# Designing a minibinder for probable cyclic pyranopterin monophosphate synthase

Target sequence: MSEDLTHTDEEGNVQMVDVGDKPDTARRAVARGEIQLQPSTIQSVRDDDIGKGNVLATARVGAVQAVKHTWETIPMCHQIPITNVETDFDLREDRITLEVAVETTGKTGCEMEALEGVTSGLNVIWDMVKAAEKDEDGQYPETSIGEVRVVTKRKRSLQ

Starting binder sequence: GKVTLEQMVEVEMILEDLKKKYGLKEREYNKLLKLNYDDKEKAMEAAEKFKEKMIEEFGKVSKEEAEKVYEKIMKVLRSN

All structures and mutation effects described here are computed predictions, not measurements.

## Round 1: M to A at position 13

As a result of changing M to A at binder position 13, predicted affinity increases. In the binder's first helix, both side chains rest against target N54, while neighboring binder E12 stops leaning on target R60. Since alanine keeps the N54 contact, methionine's extra length may simply be a burden here. This variant becomes the template.

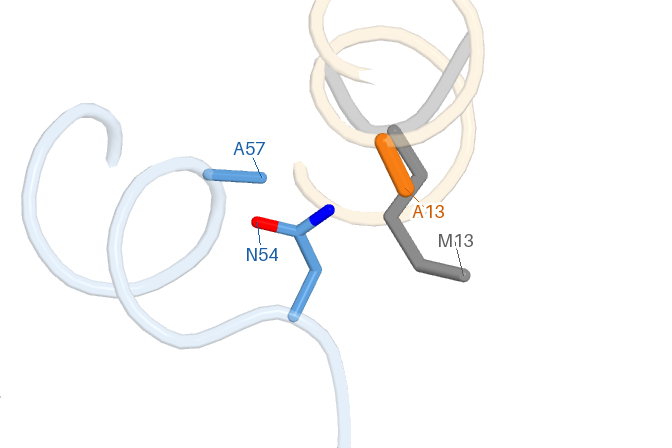
M to A at position 13 beside target N54 and A57, with the old side chain gray, the new one orange and target residues blue. Dashes in these pictures mark polar contacts in a single prediction; some don't hold up in repeat predictions, and the text doesn't count them.

## Round 2: E to F at position 12, E to K at 26, N to Q at 30

After these mutations, the binder shows a large loss in predicted affinity relative to the template. Binder F12 keeps the contacts with target A57 and V61 and adds R60. In the second helix, K26 pairs with target D88 but gives up glutamate's salt bridge to R60. Binder Q30 stays against target E86 and adds a hydrogen bond to the T87 backbone, while binder M8 leaves target Q65. Removing acids near the positive R60 may outweigh the new contacts, though no single mutation can be blamed.

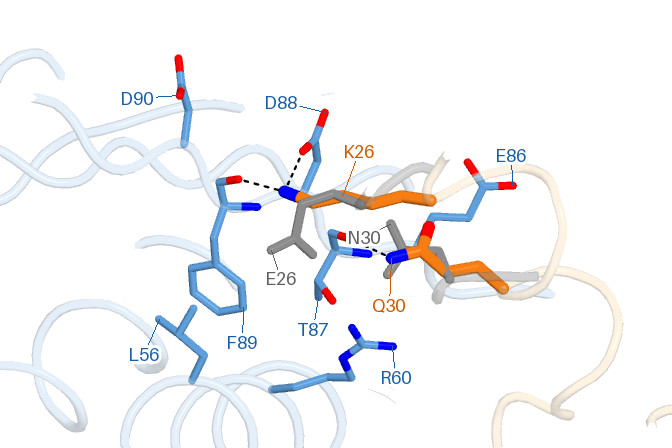
E to K at position 26 and N to Q at 30, with target R60, E86, T87 and D88.

## Round 3: E to L at position 12, E to D at 26, N to A at 30

The modelled interaction loses much of its strength against the template. The variant cannot be placed reliably on the target, so its contacts are unknown. Aspartate preserves the charge at binder position 26, but leucine removes the acid at 12, and alanine shortens the side chain that met target E86.

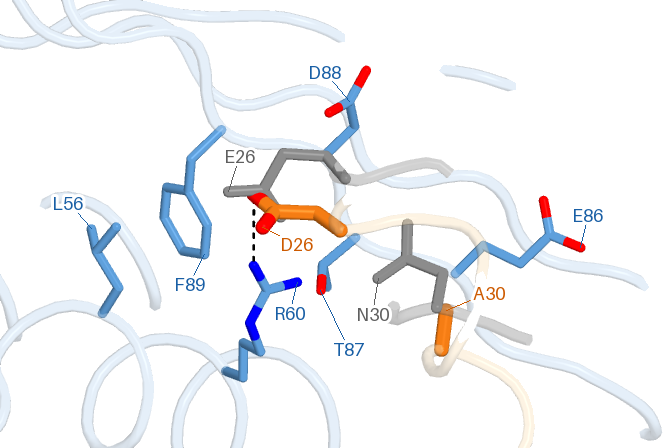
E to D at position 26 and N to A at 30, with target R60, E86 and D88.

## Round 4: M to L at position 8, E to A at 26, N to V at 30

I'd call this set a heavy loser for predicted binding. Again, no trustworthy arrangement emerges. In the template, binder M8 lies against target V61 and Q65, E26 pairs with target R60, and N30 meets target E86. Alanine and valine cannot offer polar side-chain interactions, which may matter on this charged surface.

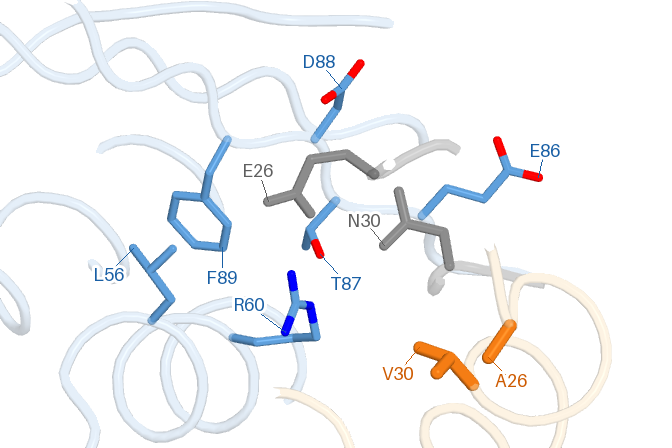
E to A at position 26 and N to V at 30, laid onto the earlier pose near target R60, E86 and D88.

## Round 5: E to Y at position 16

With tyrosine at binder position 16, predicted affinity roughly holds. Like glutamate, it touches target N54 and L56, but it cannot form the salt bridge to R60. Binder E26 also loses its bridge and A13 leaves target N54, while binder N30 gains a hydrogen bond to R60. That bond and the ring's contacts may compensate. The template keeps E16.

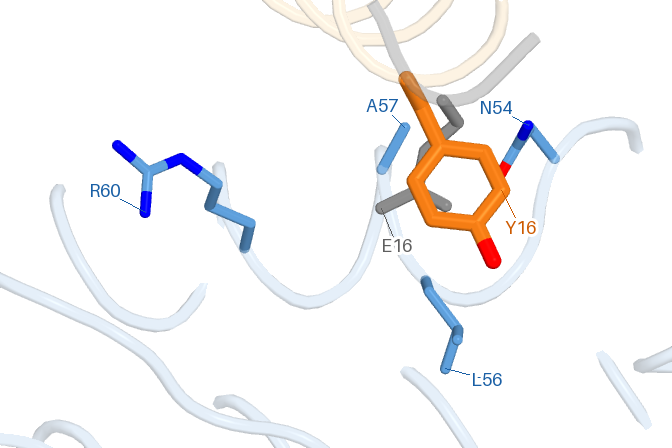
E to Y at position 16, with target N54, L56, A57 and R60.

## Round 6: M to S at position 8, Y to I at 29, N to M at 30

The binder now shows a loss in predicted affinity relative to the template. Binder S8 reaches target V61 but no longer Q65. Binder Y29 both leaned on and hydrogen-bonded to target R60, whereas I29 makes no lasting contact. Binder M30 only grazes R60 and the target strand from N84 to E86, and binder E16 loses its salt bridge. The loss plausibly reflects thinner contact along both helices.

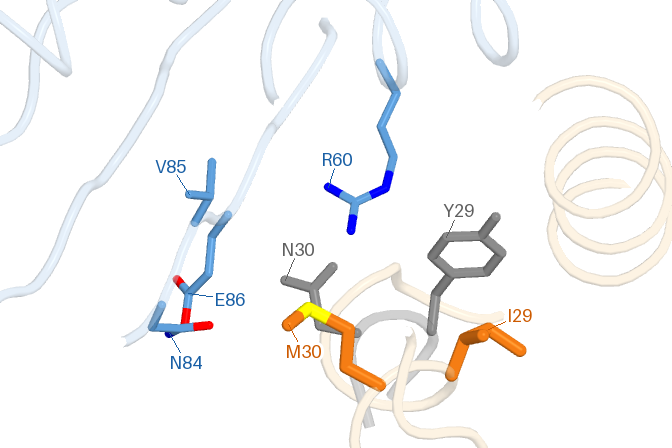
N to M at position 30 and Y to I at 29 near target R60, N84, V85 and E86, with the old binder laid onto the new pose.

## Round 7: A to D at position 13, E to M at 16, Y to E at 29

This variant's predicted interaction is far weaker than the template's. Binder D13 adds a hydrogen bond to target N54, but M16, now against target L56 and A57, has no charge to pair with R60. Binder E29 merely brushes R60, which tyrosine held closely. An acid near this arginine apparently does not help unless it is well placed.

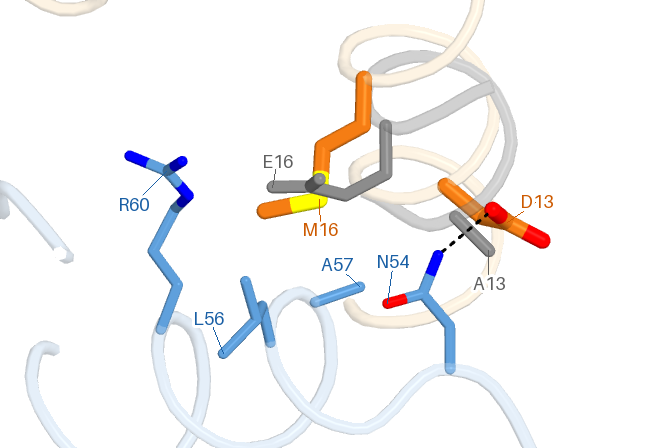
E to M at position 16 and A to D at 13, with target N54, L56, A57 and R60.

## Round 8: A to F at position 13

I'd call phenylalanine here a big loser for predicted binding. Alanine touched target N54, and the ring extends that contact to G53 and A57, but binder V9 comes away from target T58. Together with round 1, this suggests that bulk at position 13 keeps the helix from seating well.

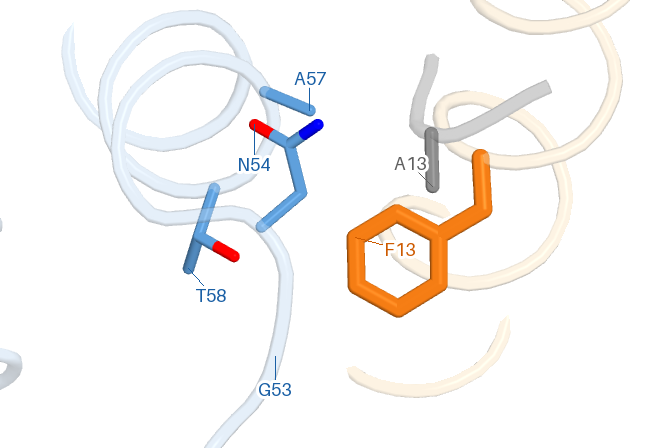
A to F at position 13, with target G53, N54, A57 and T58.

## Round 9: K to T at position 19, E to D at 26, L to M at 35

As a result of these mutations, predicted affinity increases. Binder D26 keeps the salt bridge to target R60, still sits against the like-charged D88, and adds a hydrogen bond to the F89 backbone. Binder position 19 has no stable contact before or after. Loop residue 35 loses its faint touch on target K68, and binder A13 eases off target N54.

The shorter acid is a plausible source of the gain, but it is not tested alone, and it also appeared in round 3. All three mutations enter the template.

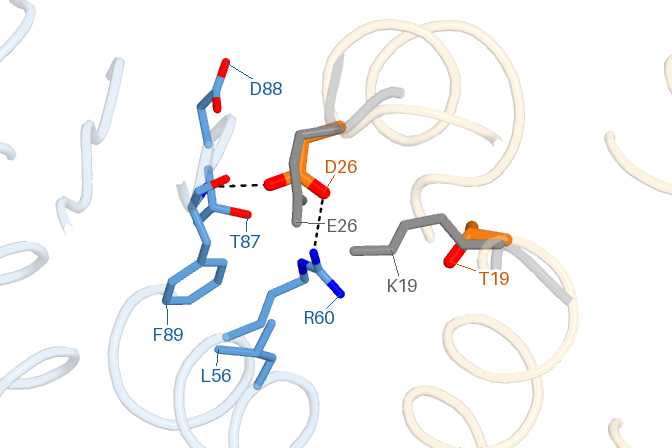
E to D at position 26 and K to T at 19, with target R60, D88 and F89.

## Round 10: A to V at position 13, K to R at 20, D to S at 26

After these mutations, predicted affinity falls far below the template's. The binder shifts on the target. Binder V13 presses on target N54, but R20 loses lysine's hydrogen bond to the target R46 backbone, and S26 keeps none of aspartate's contacts. Binder Y29 also leaves target R60. A new salt bridge from binder R27 to target E103 seems a poor exchange, especially with R27 near target R28 and binder K34 near R60.

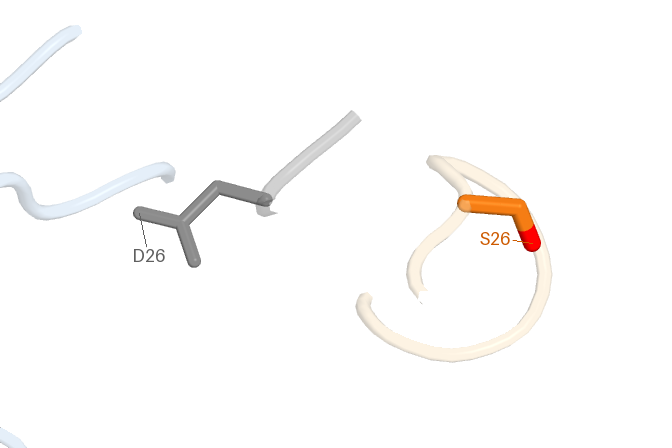
D to S at position 26, with the old binder laid onto the new pose and no target residue close enough to draw.

## Round 11: E to Y at position 12

The modelled interaction of the tyrosine variant loses a great deal of strength. In the current template, binder E12 touches target A57 and V61 and forms a salt bridge to R60. The ring contacts all of these but carries no charge, and binder E16 also loses its hold on target R60 and N54. Covering R60 appears to be no substitute for pairing with it.

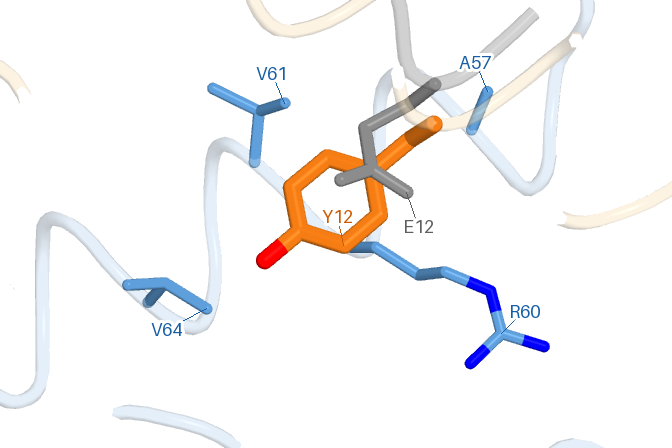
E to Y at position 12, with target A57, R60, V61 and V64.

## Round 12: V to Y at position 9

I'd call tyrosine at position 9 a major loser for predicted binding. Binder V9 nestles against target T58 and V61, whereas the variant finds no dependable placement. The ring is probably too large for this meeting of helices.

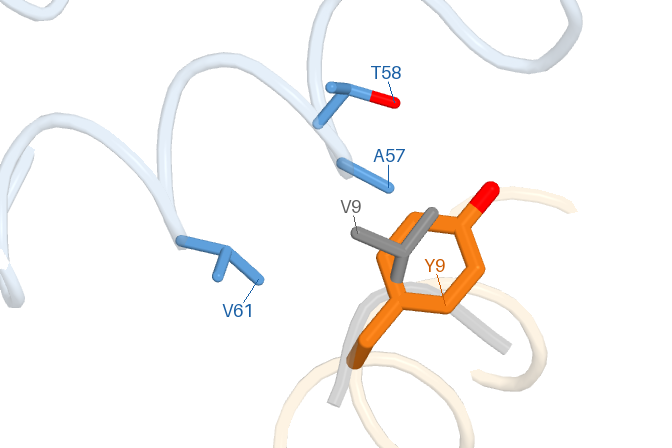
V to Y at position 9, with target A57, T58 and V61.

## Round 13: E to M at position 12

With methionine at position 12, predicted affinity drops sharply. It retains target A57 but loses V61 and the R60 salt bridge. Binder M8 leaves target Q65 and E16 leaves target N54, although binder A13 and K34 settle against target N54 and N84, respectively. A flexible side chain fails as the rings did, which points to the missing charge more than to bulk.

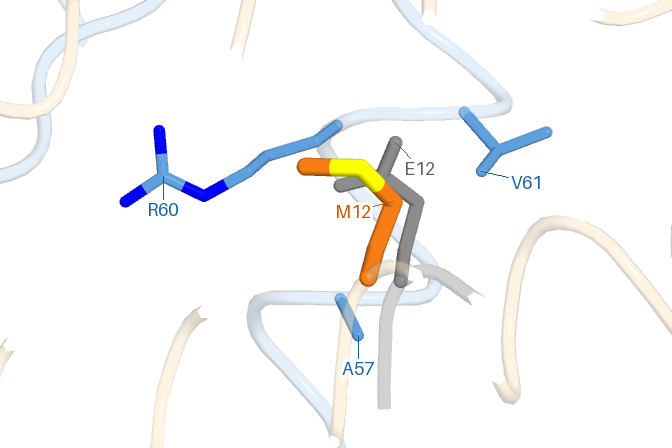
E to M at position 12, with target A57, R60 and V61.

## Round 14: L to F at position 5, E to I at 12, E to A at 16

This binder shows a steep loss in predicted affinity, and its position on the target is uncertain. The mutations remove the first helix's acidic partners for target R60 and enlarge binder residue 5, which rested on target Q65. Given rounds 11 and 13, losing E12 could be enough to explain the result.

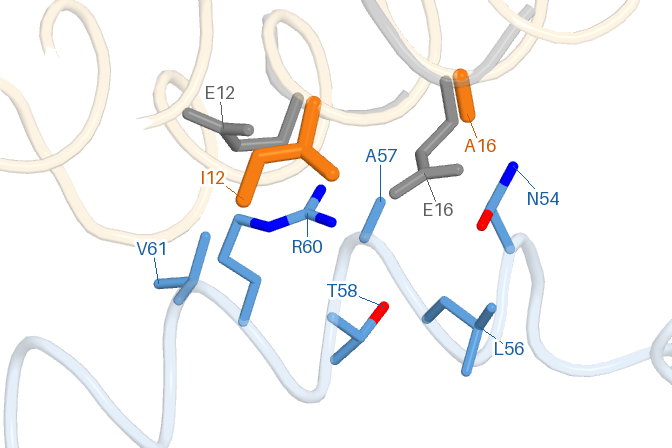
E to I at position 12 and E to A at 16, laid onto the earlier pose near target N54, A57, R60 and V61.

## Round 15: N to H at position 30

The histidine variant's predicted interaction loses strength against the template. Both binder side chains lie against target E86, and both designs hydrogen-bond from this position to the target T87 backbone. The contacts do not explain the difference.

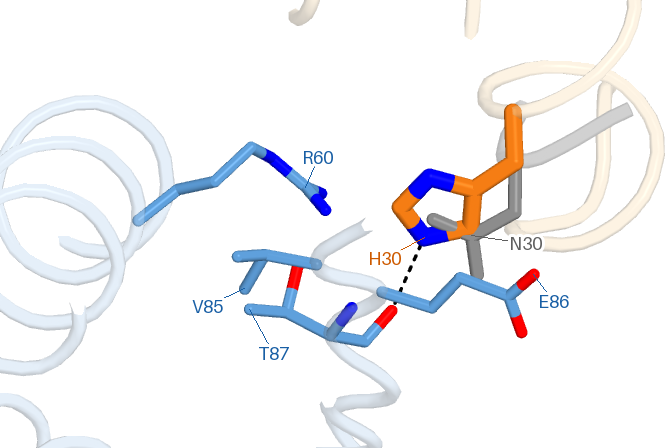
N to H at position 30, with target R60, V85, E86 and T87.

## Round 16: M to F at position 8, Y to K at 29, D to N at 38

I'd call this combination a severe loser for predicted binding. No reliable complex emerges, so any explanation is tentative. Binder F8 puts a rigid ring where methionine met target V61 and Q65. Binder K29 brings positive charge to a site facing target R60, and N38 removes the loop acid that paired with target K68.

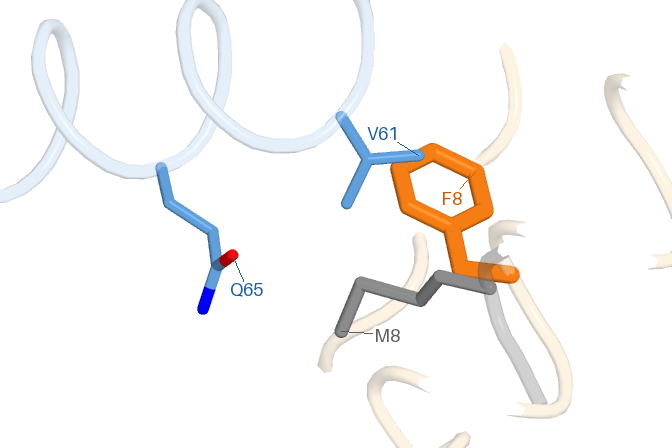
M to F at position 8, with target V61 and Q65.

## Round 17: A to K at position 13, T to K at 19, D to E at 26

As a result of these mutations, predicted affinity decreases. Binder K13 rests on target N54, and K19 comes near the like-charged target R60. Binder E26 keeps the R60 salt bridge and D88 contact but loses the bond to the F89 backbone. Binder K34 gains a salt bridge to target E86, apparently without making up the difference. Two of these mutations reverse changes from round 9, but the added K13 prevents a clean comparison.

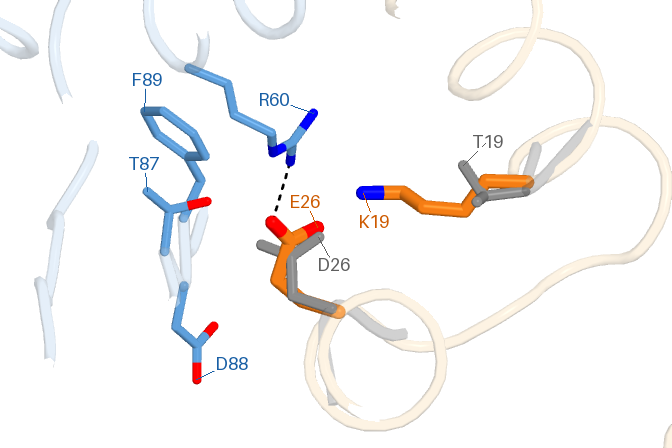
D to E at position 26 and T to K at 19, with target R60, D88 and F89.

## Round 18: M to R at position 8, Y to R at 29, N to H at 30

After these mutations, the binder is predicted to lose affinity relative to the template. Binder R8 keeps target V61 and hydrogen-bonds to Q65, but approaches the positive K68. Binder R29 lies against target R60, another like charge, while H30 preserves asparagine's contacts. Binder E12 loses its salt bridge, and K34 its hydrogen bond to target N84. Repulsion may contribute, although H30 was already unfavorable alone.

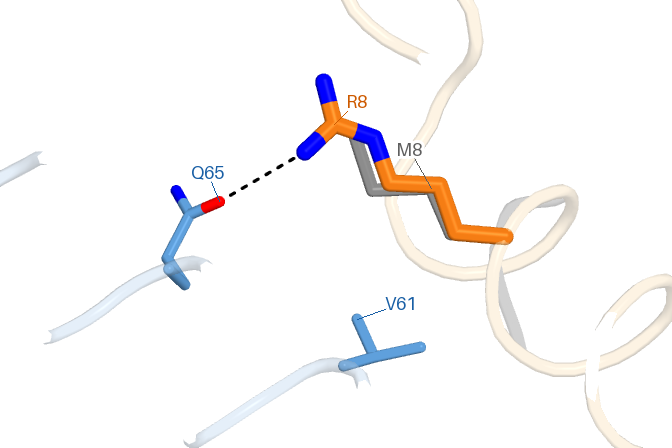
M to R at position 8, with target V61 and Q65.

## Round 19: K to H at position 34

The histidine variant's modelled interaction is much weaker than the template's. Binder K34, in a loop, hydrogen-bonds to target N84, whereas H34 lies against target R60 and V64 in a shifted complex. Binder M35 now reaches target I82 and N84, but binder E16 leaves target N54 and K20 loses the R46 backbone. Lysine's long reach may help hold the whole binder in register.

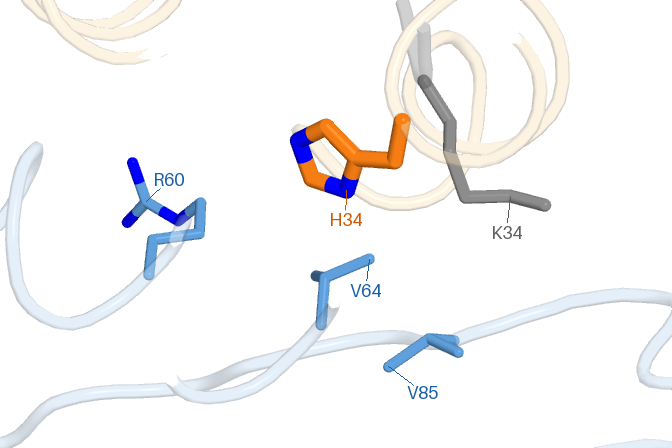
K to H at position 34 near target R60, V64 and V85, with the old binder laid onto the new pose.

## The final design

The best design is the template from round 9. It carries M to A at position 13, K to T at 19, E to D at 26 and L to M at 35. Its interface is confidently modelled, and its predicted binding is far better than the starting binder's.

Final binder sequence: GKVTLEQMVEVEAILEDLTKKYGLKDREYNKLLKMNYDDKEKAMEAAEKFKEKMIEEFGKVSKEEAEKVYEKIMKVLRSN

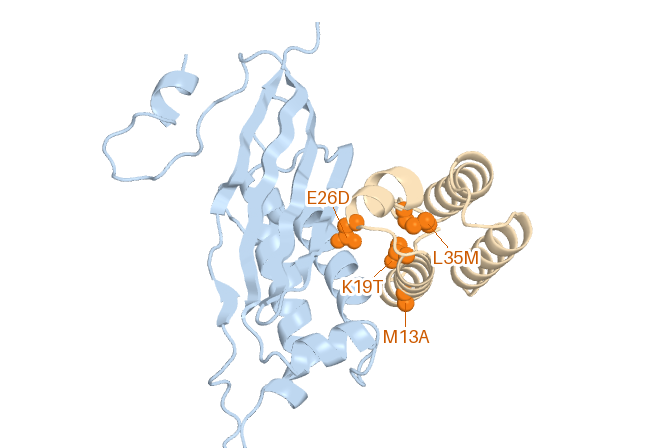
The whole final complex, with the target pale blue, the binder pale orange and side chains that differ from the start as orange spheres.

## What this target wants from a binder

The predictions favor surrounding target R60 with binder acids at positions 12, 16 and 26, plus tyrosine at 29. E12 has the strongest support, since every uncharged replacement tried comes with a large predicted loss. Position 16 is more forgiving and accepts tyrosine on the earlier template. Aspartate at 26 also reaches the target F89 backbone, though its benefit is not isolated.

Along the first helix, the predictions favor binder L5, M8 and V9 against target T58, V61 and Q65, with a small alanine at 13. Polar binder residues secure the edges: K20 at the target R46 backbone, N30 at E86 and T87, K34 at N84, and D38 at K68. Of these, only positions 30 and 34 are tested alone.

The predictions argue against aromatic rings at binder positions 9, 12 and 13, histidine at 30 or 34, and, less directly, added positive charge near target R60 or K68. Extra contacts are expected to help only if the rest of the interface stays seated.